Minibinder substitutions against a DUF1108 family protein

The target was a DUF1108 family protein, possibly a single domain of it.

Target sequence: MYYKFGEIKNKIISFNGFEFKVSAMKKYDGISIQVKDMNNVPLKSFQVTDLSELYIAMDAMHDVVNEWIKENTDDYDRLINLVMRW

Starting binder sequence: SEEFKEIAKDIAEMIRALINDDTEEAQEKLESIANRIAELGNLAEAAEKYLEEIREELEELEEEDDDEVFLSAILAIFEFFLAVKNFFENN

Structure prediction before any mutation:
Amino acid sequence: MYYKFGEIKNKIISFNGFEFKVSAMKKYDGISIQVKDMNNVPLKSFQVTDLSELYIAMDAMHDVVNEWIKENTDDYDRLINLVMRW
Amino acid sequence: SEEFKEIAKDIAEMIRALINDDTEEAQEKLESIANRIAELGNLAEAAEKYLEEIREELEELEEEDDDEVFLSAILAIFEFFLAVKNFFENN
């Protein structure tokens, strides 16, 4: 039972063959984004209230999903292997 | 790359316009993005479904101020950004 909160939207996004749970919530002065893995482990949260924060949030989203892939697969080695895989 | 930076700037400004409740400005930024991408061959083909989804959600948001549609648009734009950045890093 919730008491009061802003609207929340959830989406599963796909990036390089891996899935992530992303949620967005409208705040009074911006938005809040949270990224989780498919086991619901939180990876990153960020708030976006102005343009400089938008640039940071967009890059942070990209960095966090790539870092997750690196840490949760043998695929730092396998990414190199995919580039050289033939 | 400079082209990626210009597209990323338009993407960020589109999100800012939505946060400021200026859906018309967000639609203008979307079309600026579409025009930039149309000149980039393989990216244009890959981006088409993302751009159309965002366009449809912005049109719906212009017709009715709906927080679920607003947040859906935000998430679609972030997913689009990931796809664009991935394209430029792998090409």
């Amino acid at each position: 039972m919730y008491y009061k909160f802003g609207e929340i939207k959830n989406k599963i996004i796909s990036f390089n063959g891996f899935e992530f749970k992303v949620s967005a919530m409208k705040k009074y002065d911006g938005i809040s984004i949270q990224v989780k893995d498919m086991n619901n482990v939180p990876l990153k949260s960020f708030q976006v209230t102005d343009l400089s924060e938008l640039y940071i949030a967009m890059d942070a989203m990209h960095d966090v999903v790539n870092e997750w892939i690196k840490e949760n697969t043998d695929d730092y080695d396998r990414l190199i292997n995919l580039v050289m895989r033939w | 790359s400079e082209e990626f930076k210009e597209i990323a700037k338009d993407i960020a400004e589109m999100i800012r316009a939505l946060i400021n409740d200026d859906t018309e400005e967000a639609q203008e930024k979307l079309e600026s993005i579409a025009n930039r991408i149309a000149e980039l061959g393989n990216l244009a083909e890959a981006a088409e479904k993302y751009l159309e989804e965002i366009r449809e959600e912005l049109e719906e948001l212009e017709e009715e101020d709906d927080d679920e549609v607003f947040l859906s648009a935000i998430l679609a734009i972030f997913e689009f950004f990931l796809a664009v950045k991935n394209f430029f890093e792998n090409n």

All structures were computed, and whether a substitution strengthened, weakened or maintained binding was likewise predicted rather than measured.

The first step was A12V, in binder helix 1, where Ala12 lay against the target's Leu54 and Tyr55. The predicted call was better. Val12 kept both partners, and the binder's Ala8 and Phe81 also came to rest on Tyr55. A slightly larger nonpolar side chain probably filled the space against this target helix more completely. A12V became the reference.

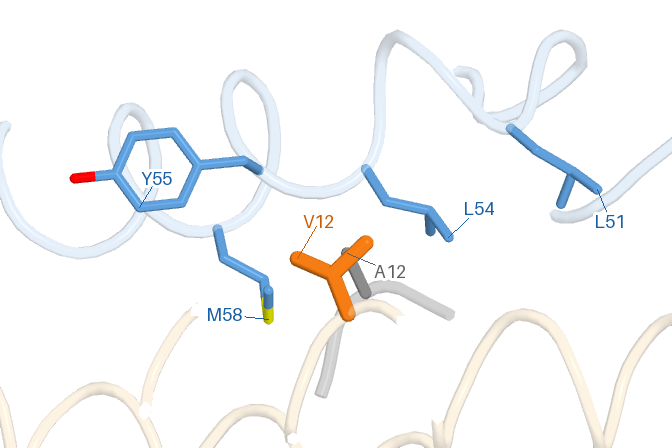
A12V, with the old side chain in gray, the new one in orange, and target residues Leu51, Leu54, Tyr55 and Met58 in blue. Dashes in these pictures mark polar contacts in a single prediction; the text goes by what most predictions agree on, which may be fewer bonds.

L71Y+F78N changed binder helix 4. Leu71 had nestled among target residues Glu7 to Lys9 and Ala24 to Lys26, and Phe78 had touched Ile33, Met58 and Met61. In this variant, the predicted interaction with the target was greatly weakened. No reliable bound arrangement emerged. Tyrosine may have crowded the first site, and asparagine would have put a polar amide in a hydrophobic patch, but their effects could not be separated.

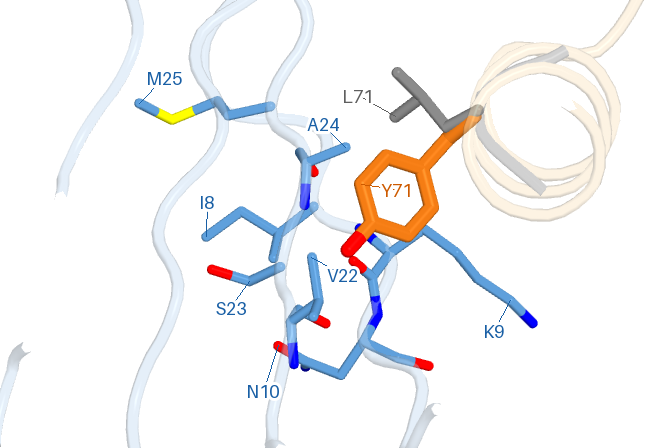
L71Y, laid onto the earlier design's pose, with target residues Ile8, Lys9, Val22, Ala24 and Met25.

R16F replaced a helix 1 arginine that rested on the target's Leu51. Upon this substitution, the complex was predicted to form less readily. Phe16 touched Asp50 as well as Leu51, and the binder's Val12 reached Leu51, but helix 4 lost the contacts of Ile74 with target Ile31 and Phe81 with target Tyr55. In this background, fitting the ring may have cost packing elsewhere.

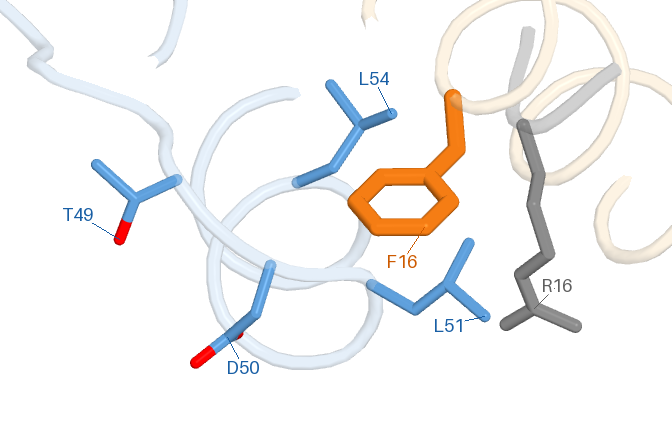
R16F beside target residues Thr49, Asp50, Leu51 and Leu54.

L71F came next, changing only the helix 4 leucine that lay over the target's Glu7 to Lys9 and Ala24 to Lys26. The variant's modelled grip was much looser than the reference's. Again the binder could not be placed with confidence. Since phenylalanine is also hydrophobic, the likely problem was shape: a broad, rigid ring may not fit where leucine did.

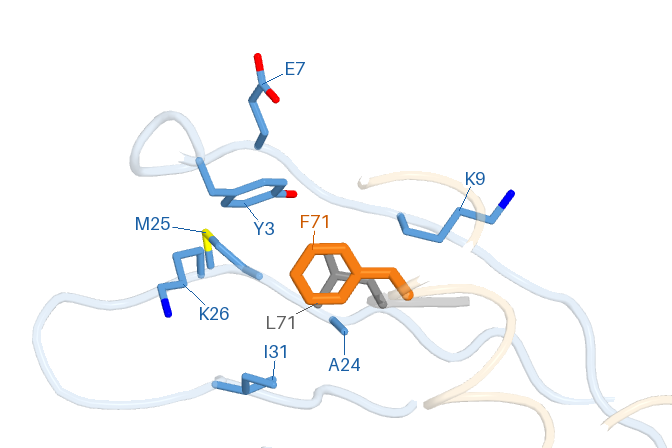
L71F among target residues Glu7, Lys9, Ala24, Met25, Lys26 and Ile31.

N86Y, late in helix 4, replaced an asparagine that lay against the target's Phe15 and hydrogen-bonded to its Asn16. The computed call was far worse. Tyr86 retained both interactions and also leaned on Asn16. Elsewhere, binder Glu89 gained a hydrogen bond to target His62, while binder Ile15 left target Met58. These changes did not explain so large a drop.

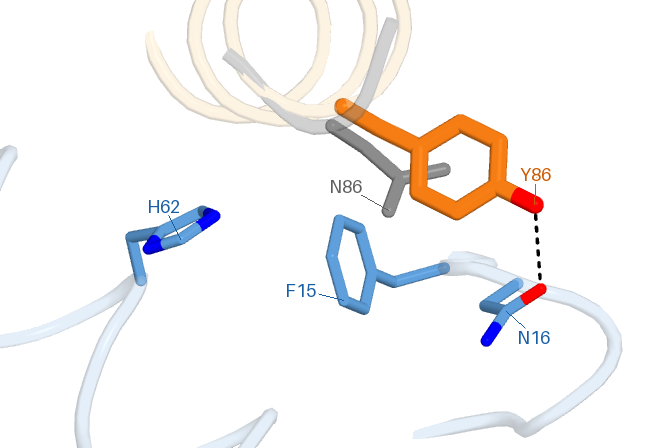
N86Y with target residues Phe15, Asn16 and His62.

I11V shortened a helix 1 side chain that touched the target's Met58. In the I11V variant, the modelled interaction was weakened. Val11 still reached Met58, while the binder's Phe78 gained target Phe46 and its Phe81 lost target Asp59. The smaller side chain may have supported the packing around Met58 less well.

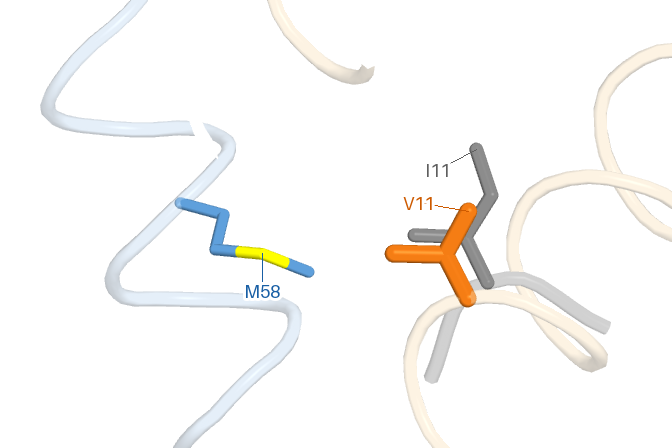
I11V next to target residue Met58.

E53Y, in binder helix 3, replaced a glutamate that formed a salt bridge with the target's Lys11. With this substitution, the complex was expected to form less readily. Tyr53 made no lasting contact with the target, and the binder's Ser72 came away from target Lys9. Losing a negative charge opposite the lysine was the likely cost.

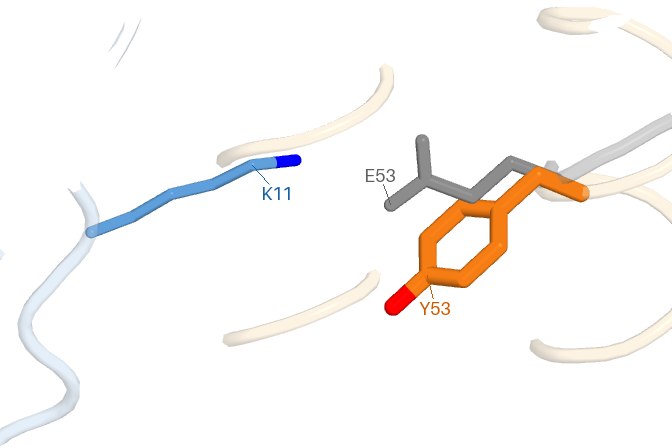
E53Y and target residue Lys11.

K85Q altered a helix 4 lysine that formed a salt bridge with the target's Asp59 and lay against His62. The variant's predicted hold on the target was far looser. Gln85 stayed on His62 and hydrogen-bonded to Asp59, so a neutral amide apparently could not stand in for the charge. Other contacts shifted too, with binder Ala8 and Phe81 both leaving target Tyr55.

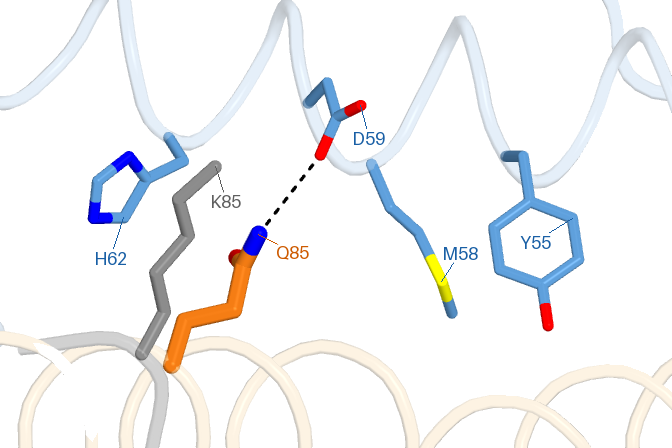
K85Q with target residues Tyr55, Met58, Asp59 and His62.

L75I changed the branching of a helix 4 residue that sat on the target's Lys9, Lys11, Val22 and Ala24. The prediction came out far better. Ile75 kept the same partners, but its surroundings changed. Binder Glu57 formed a salt bridge with Lys11 as Glu79 lost its own, Ser72 gained a hydrogen bond to Lys11 involving the backbone, and Glu68 settled against Lys9. Isoleucine may have seated the helix more snugly on the target's strands. The reference became A12V+L75I.

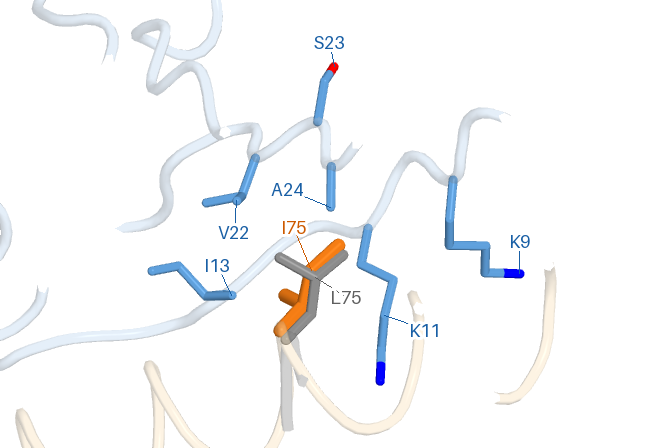
L75I against target residues Lys9, Lys11, Ile13, Val22 and Ala24.

E68R reversed the charge of a helix 4 glutamate that touched the target's Lys9 and lay near the similarly charged Glu7. In the E68R variant, the computed interaction was essentially preserved. Arg68 now sat close to the positive Lys9, so one repulsion may simply have replaced another. The substitution was not carried forward.

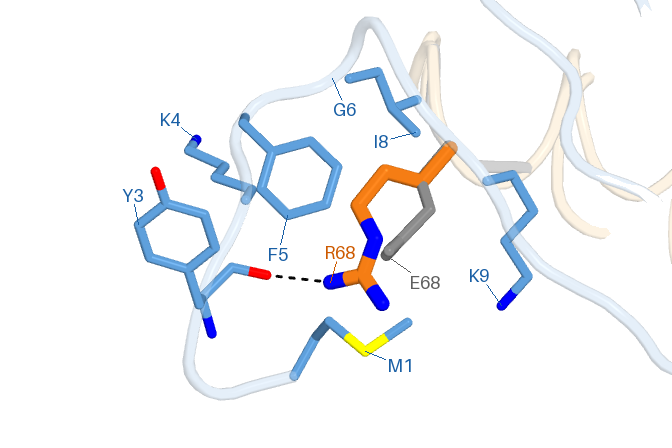
E68R near target residues Tyr3, Gly6, Ile8 and Lys9.

I15G+R16F changed adjacent residues in helix 1, where Ile15 had touched the target's Leu54 and Arg16 its Leu51. With the pair in place, the complex was predicted to form more readily. Gly15 only grazed Leu54, but the binder's Ile19 and Phe78 moved onto it. Phe16 lay on Asp50 and Leu51, and binder Val12 also reached Leu51, although Ile11 lost target Met58.

R16F alone had scored worse, so removing the neighboring side chain may have let the helix accommodate the ring. However, I15G was never tried alone, and L75I had been added in the meantime, so the gain could not be assigned to either substitution. Both were kept, making A12V+I15G+R16F+L75I the reference.

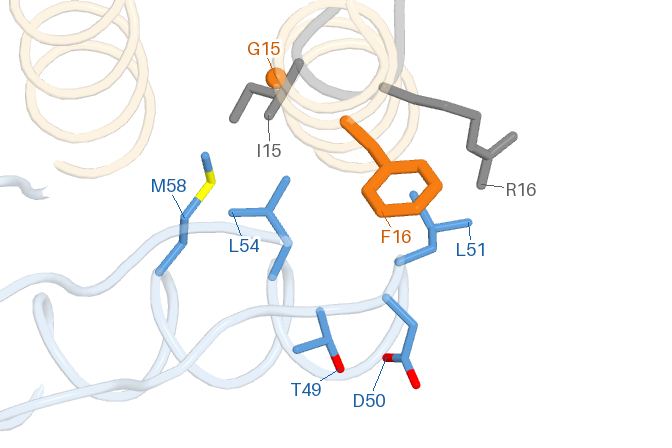
I15G+R16F with target residues Asp50, Leu51, Leu54 and Met58.

F16E put an acid in place of the helix 1 ring that covered the target's Asp50 and Leu51. The variant's computed grip was much looser. Glu16 found no stable partner, the binder shifted on the target, and its Glu57 and Ser72 lost their salt bridge and backbone hydrogen bond with target Lys11. A carboxylate was probably a poor match for both the nonpolar Leu51 and the negative Asp50.

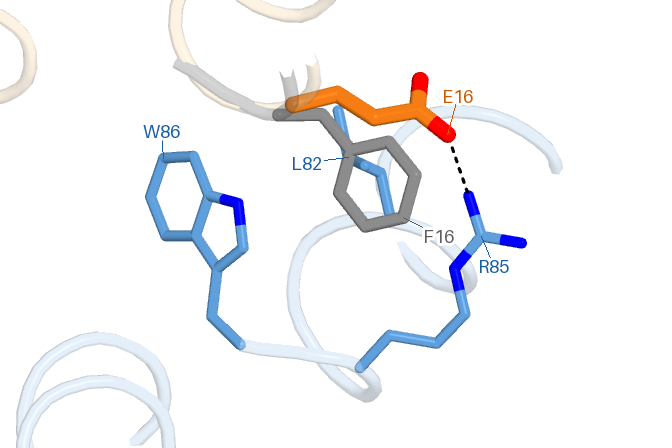
F16E, with the old binder laid onto the new pose, and target residues Leu82, Arg85 and Trp86.

F16I+F81L replaced aromatic residues with aliphatic ones in helices 1 and 4. Phe16 had touched the target's Asp50 and Leu51, and Phe81 its Tyr55, Met58 and Asp59. The predicted call was far worse. Ile16 retained only Leu51 and Leu81 only Met58, while binder Val12 and Ile19 lost target Leu51 and Leu54, respectively. The smaller side chains probably covered the target helix less fully, though neither could be blamed alone.

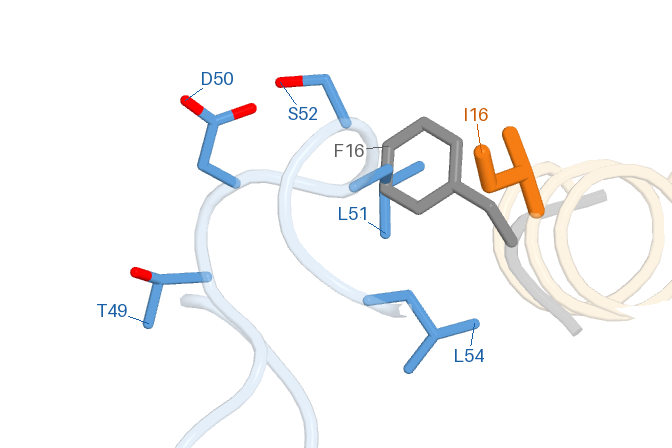
F16I beside target residues Asp50, Leu51, Ser52 and Leu54.

S72R lengthened a helix 4 serine that touched the target's Lys9 and hydrogen-bonded with Lys11. In the S72R variant, the predicted interaction was sharply weakened. Arg72 held no persistent contact, and the salt bridge from binder Glu57 to Lys11 disappeared. A long, positive side chain beside these lysines was likely unsuitable in both size and charge.

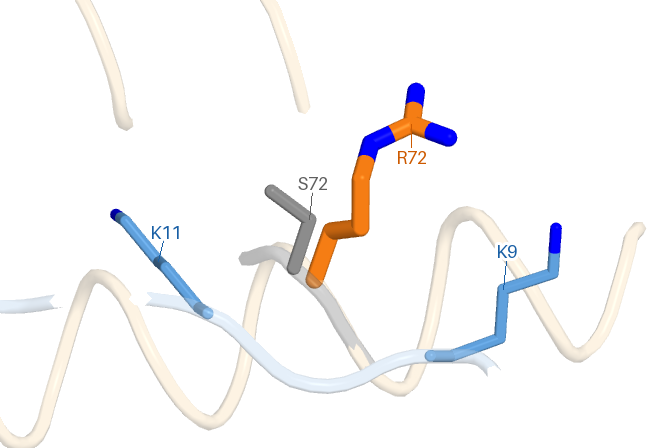
S72R with target residues Lys9 and Lys11.

I75W enlarged the helix 4 residue lying on the target's Lys9, Lys11, Val22 and Ala24. Upon this substitution, the modelled complex formed far less readily. The calculation gave no dependable placement of the binder. This site had accepted leucine and favored isoleucine, so the indole was probably too large to let the helix lie against the strands.

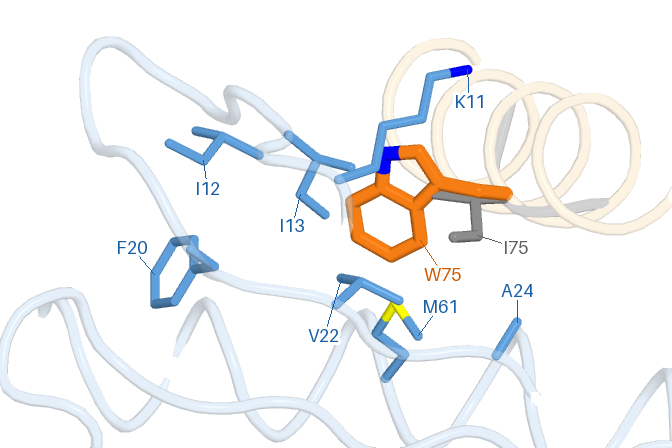
I75W, laid onto the earlier design's pose, with target residues Lys11, Ile13, Phe20, Val22, Ala24 and Met61.

F81Y added a hydroxyl to the helix 4 ring that rested on the target's Tyr55, Met58 and Asp59. The variant's expected grip was about as tight as before. Tyr81 stayed on Met58 and Asp59 and hydrogen-bonded to the latter, but no longer touched Tyr55, and binder Val12 lost target Leu51. The new bond may have offset the lost packing. The reference kept Phe81.

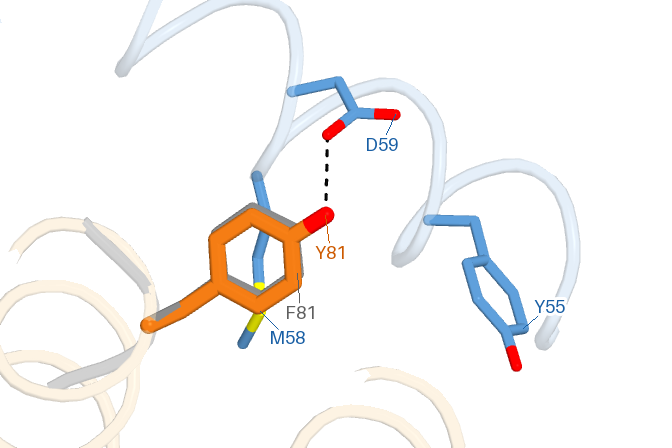
F81Y against target residues Tyr55, Met58 and Asp59.

I74F replaced a helix 4 isoleucine that only brushed the target's Ile31 and Ile33. The computed call was worse. Phe74 made firmer contact with both and reached Leu54, but the binder's Ile19 lost its place on Leu54. The ring may have displaced useful packing instead of filling an empty space.

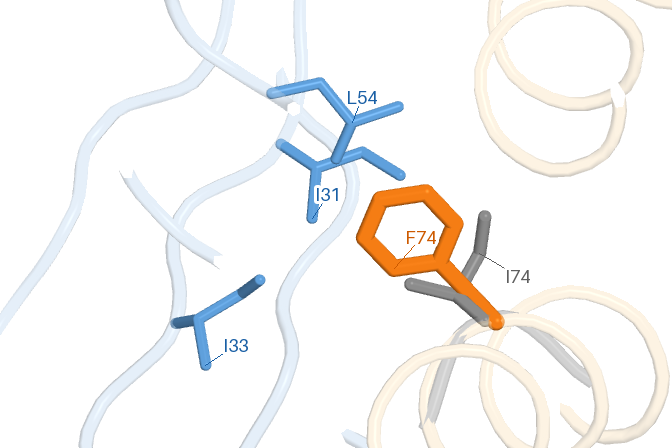
I74F among target residues Ile31, Ile33 and Leu54.

E89D shortened an acidic residue at the end of helix 4 that made only marginal contact with the target's His62. In the E89D variant, the predicted interaction was more or less preserved. Asp89 was just as peripheral, which suggested that side-chain length mattered little here. The substitution was not adopted.

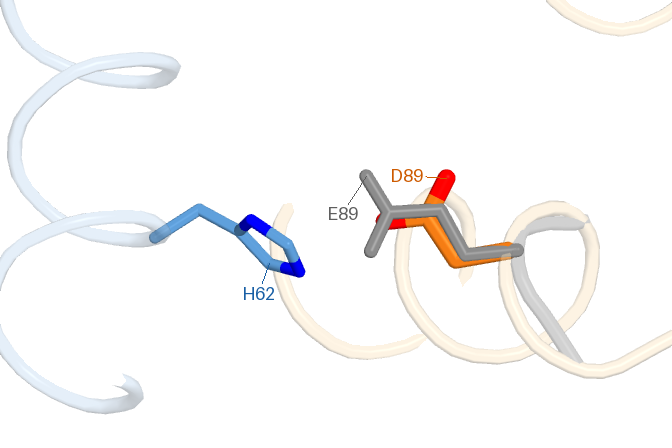
E89D near target residue His62.

The best design overall was A12V+I15G+R16F+L75I. It was predicted to bind far better than the starting design, with a confidently modelled interface.

Final binder sequence: SEEFKEIAKDIVEMGFALINDDTEEAQEKLESIANRIAELGNLAEAAEKYLEEIREELEELEEEDDDEVFLSAIIAIFEFFLAVKNFFENN

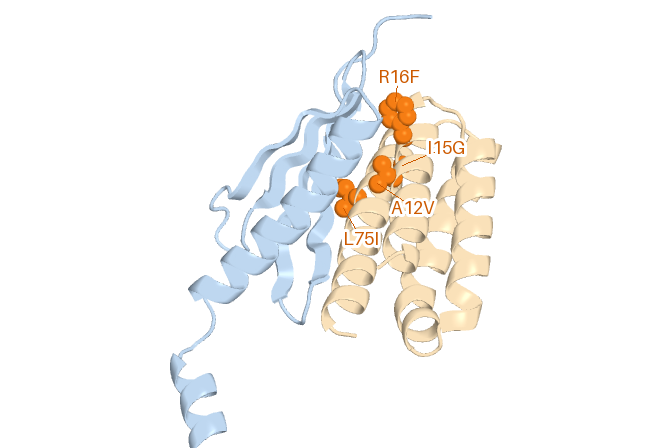
The final complex, with the target in pale blue, the binder in pale orange, and side chains that differ from the start as orange spheres.

Overall, the predictions favored close-fitting hydrophobic side chains along binder helix 4. Leu71 and Ile75 suited the target strands around Lys9, Val22 and Ala24, where aromatic replacements left no reliable complex. Position 74 also did better with isoleucine than with a ring. Phe78 and Leu82 covered the patch around target Met58 and Met61, though neither was tested alone, and position 81 accepted phenylalanine or tyrosine. In helix 1, the models favored Val12 and Phe16 against the target's Leu51, Leu54 and Tyr55, with the ring helping only in a design that also carried Gly15 and Ile75. Isoleucine was preferred to valine at position 11.

Around this core, the predictions favored binder acids at 53 and 57 and a small serine at 72 facing target Lys11, a positive Lys85 facing target Asp59, and Asn86 beside target Phe15 and Asn16. Positions 68 and 89 tolerated the substitutions tried. The changes to avoid, on this computed evidence, were extra bulk at 71, 74, 75 or 86, an acid at 16, arginine at 72, and removal of the charges at 53 and 85.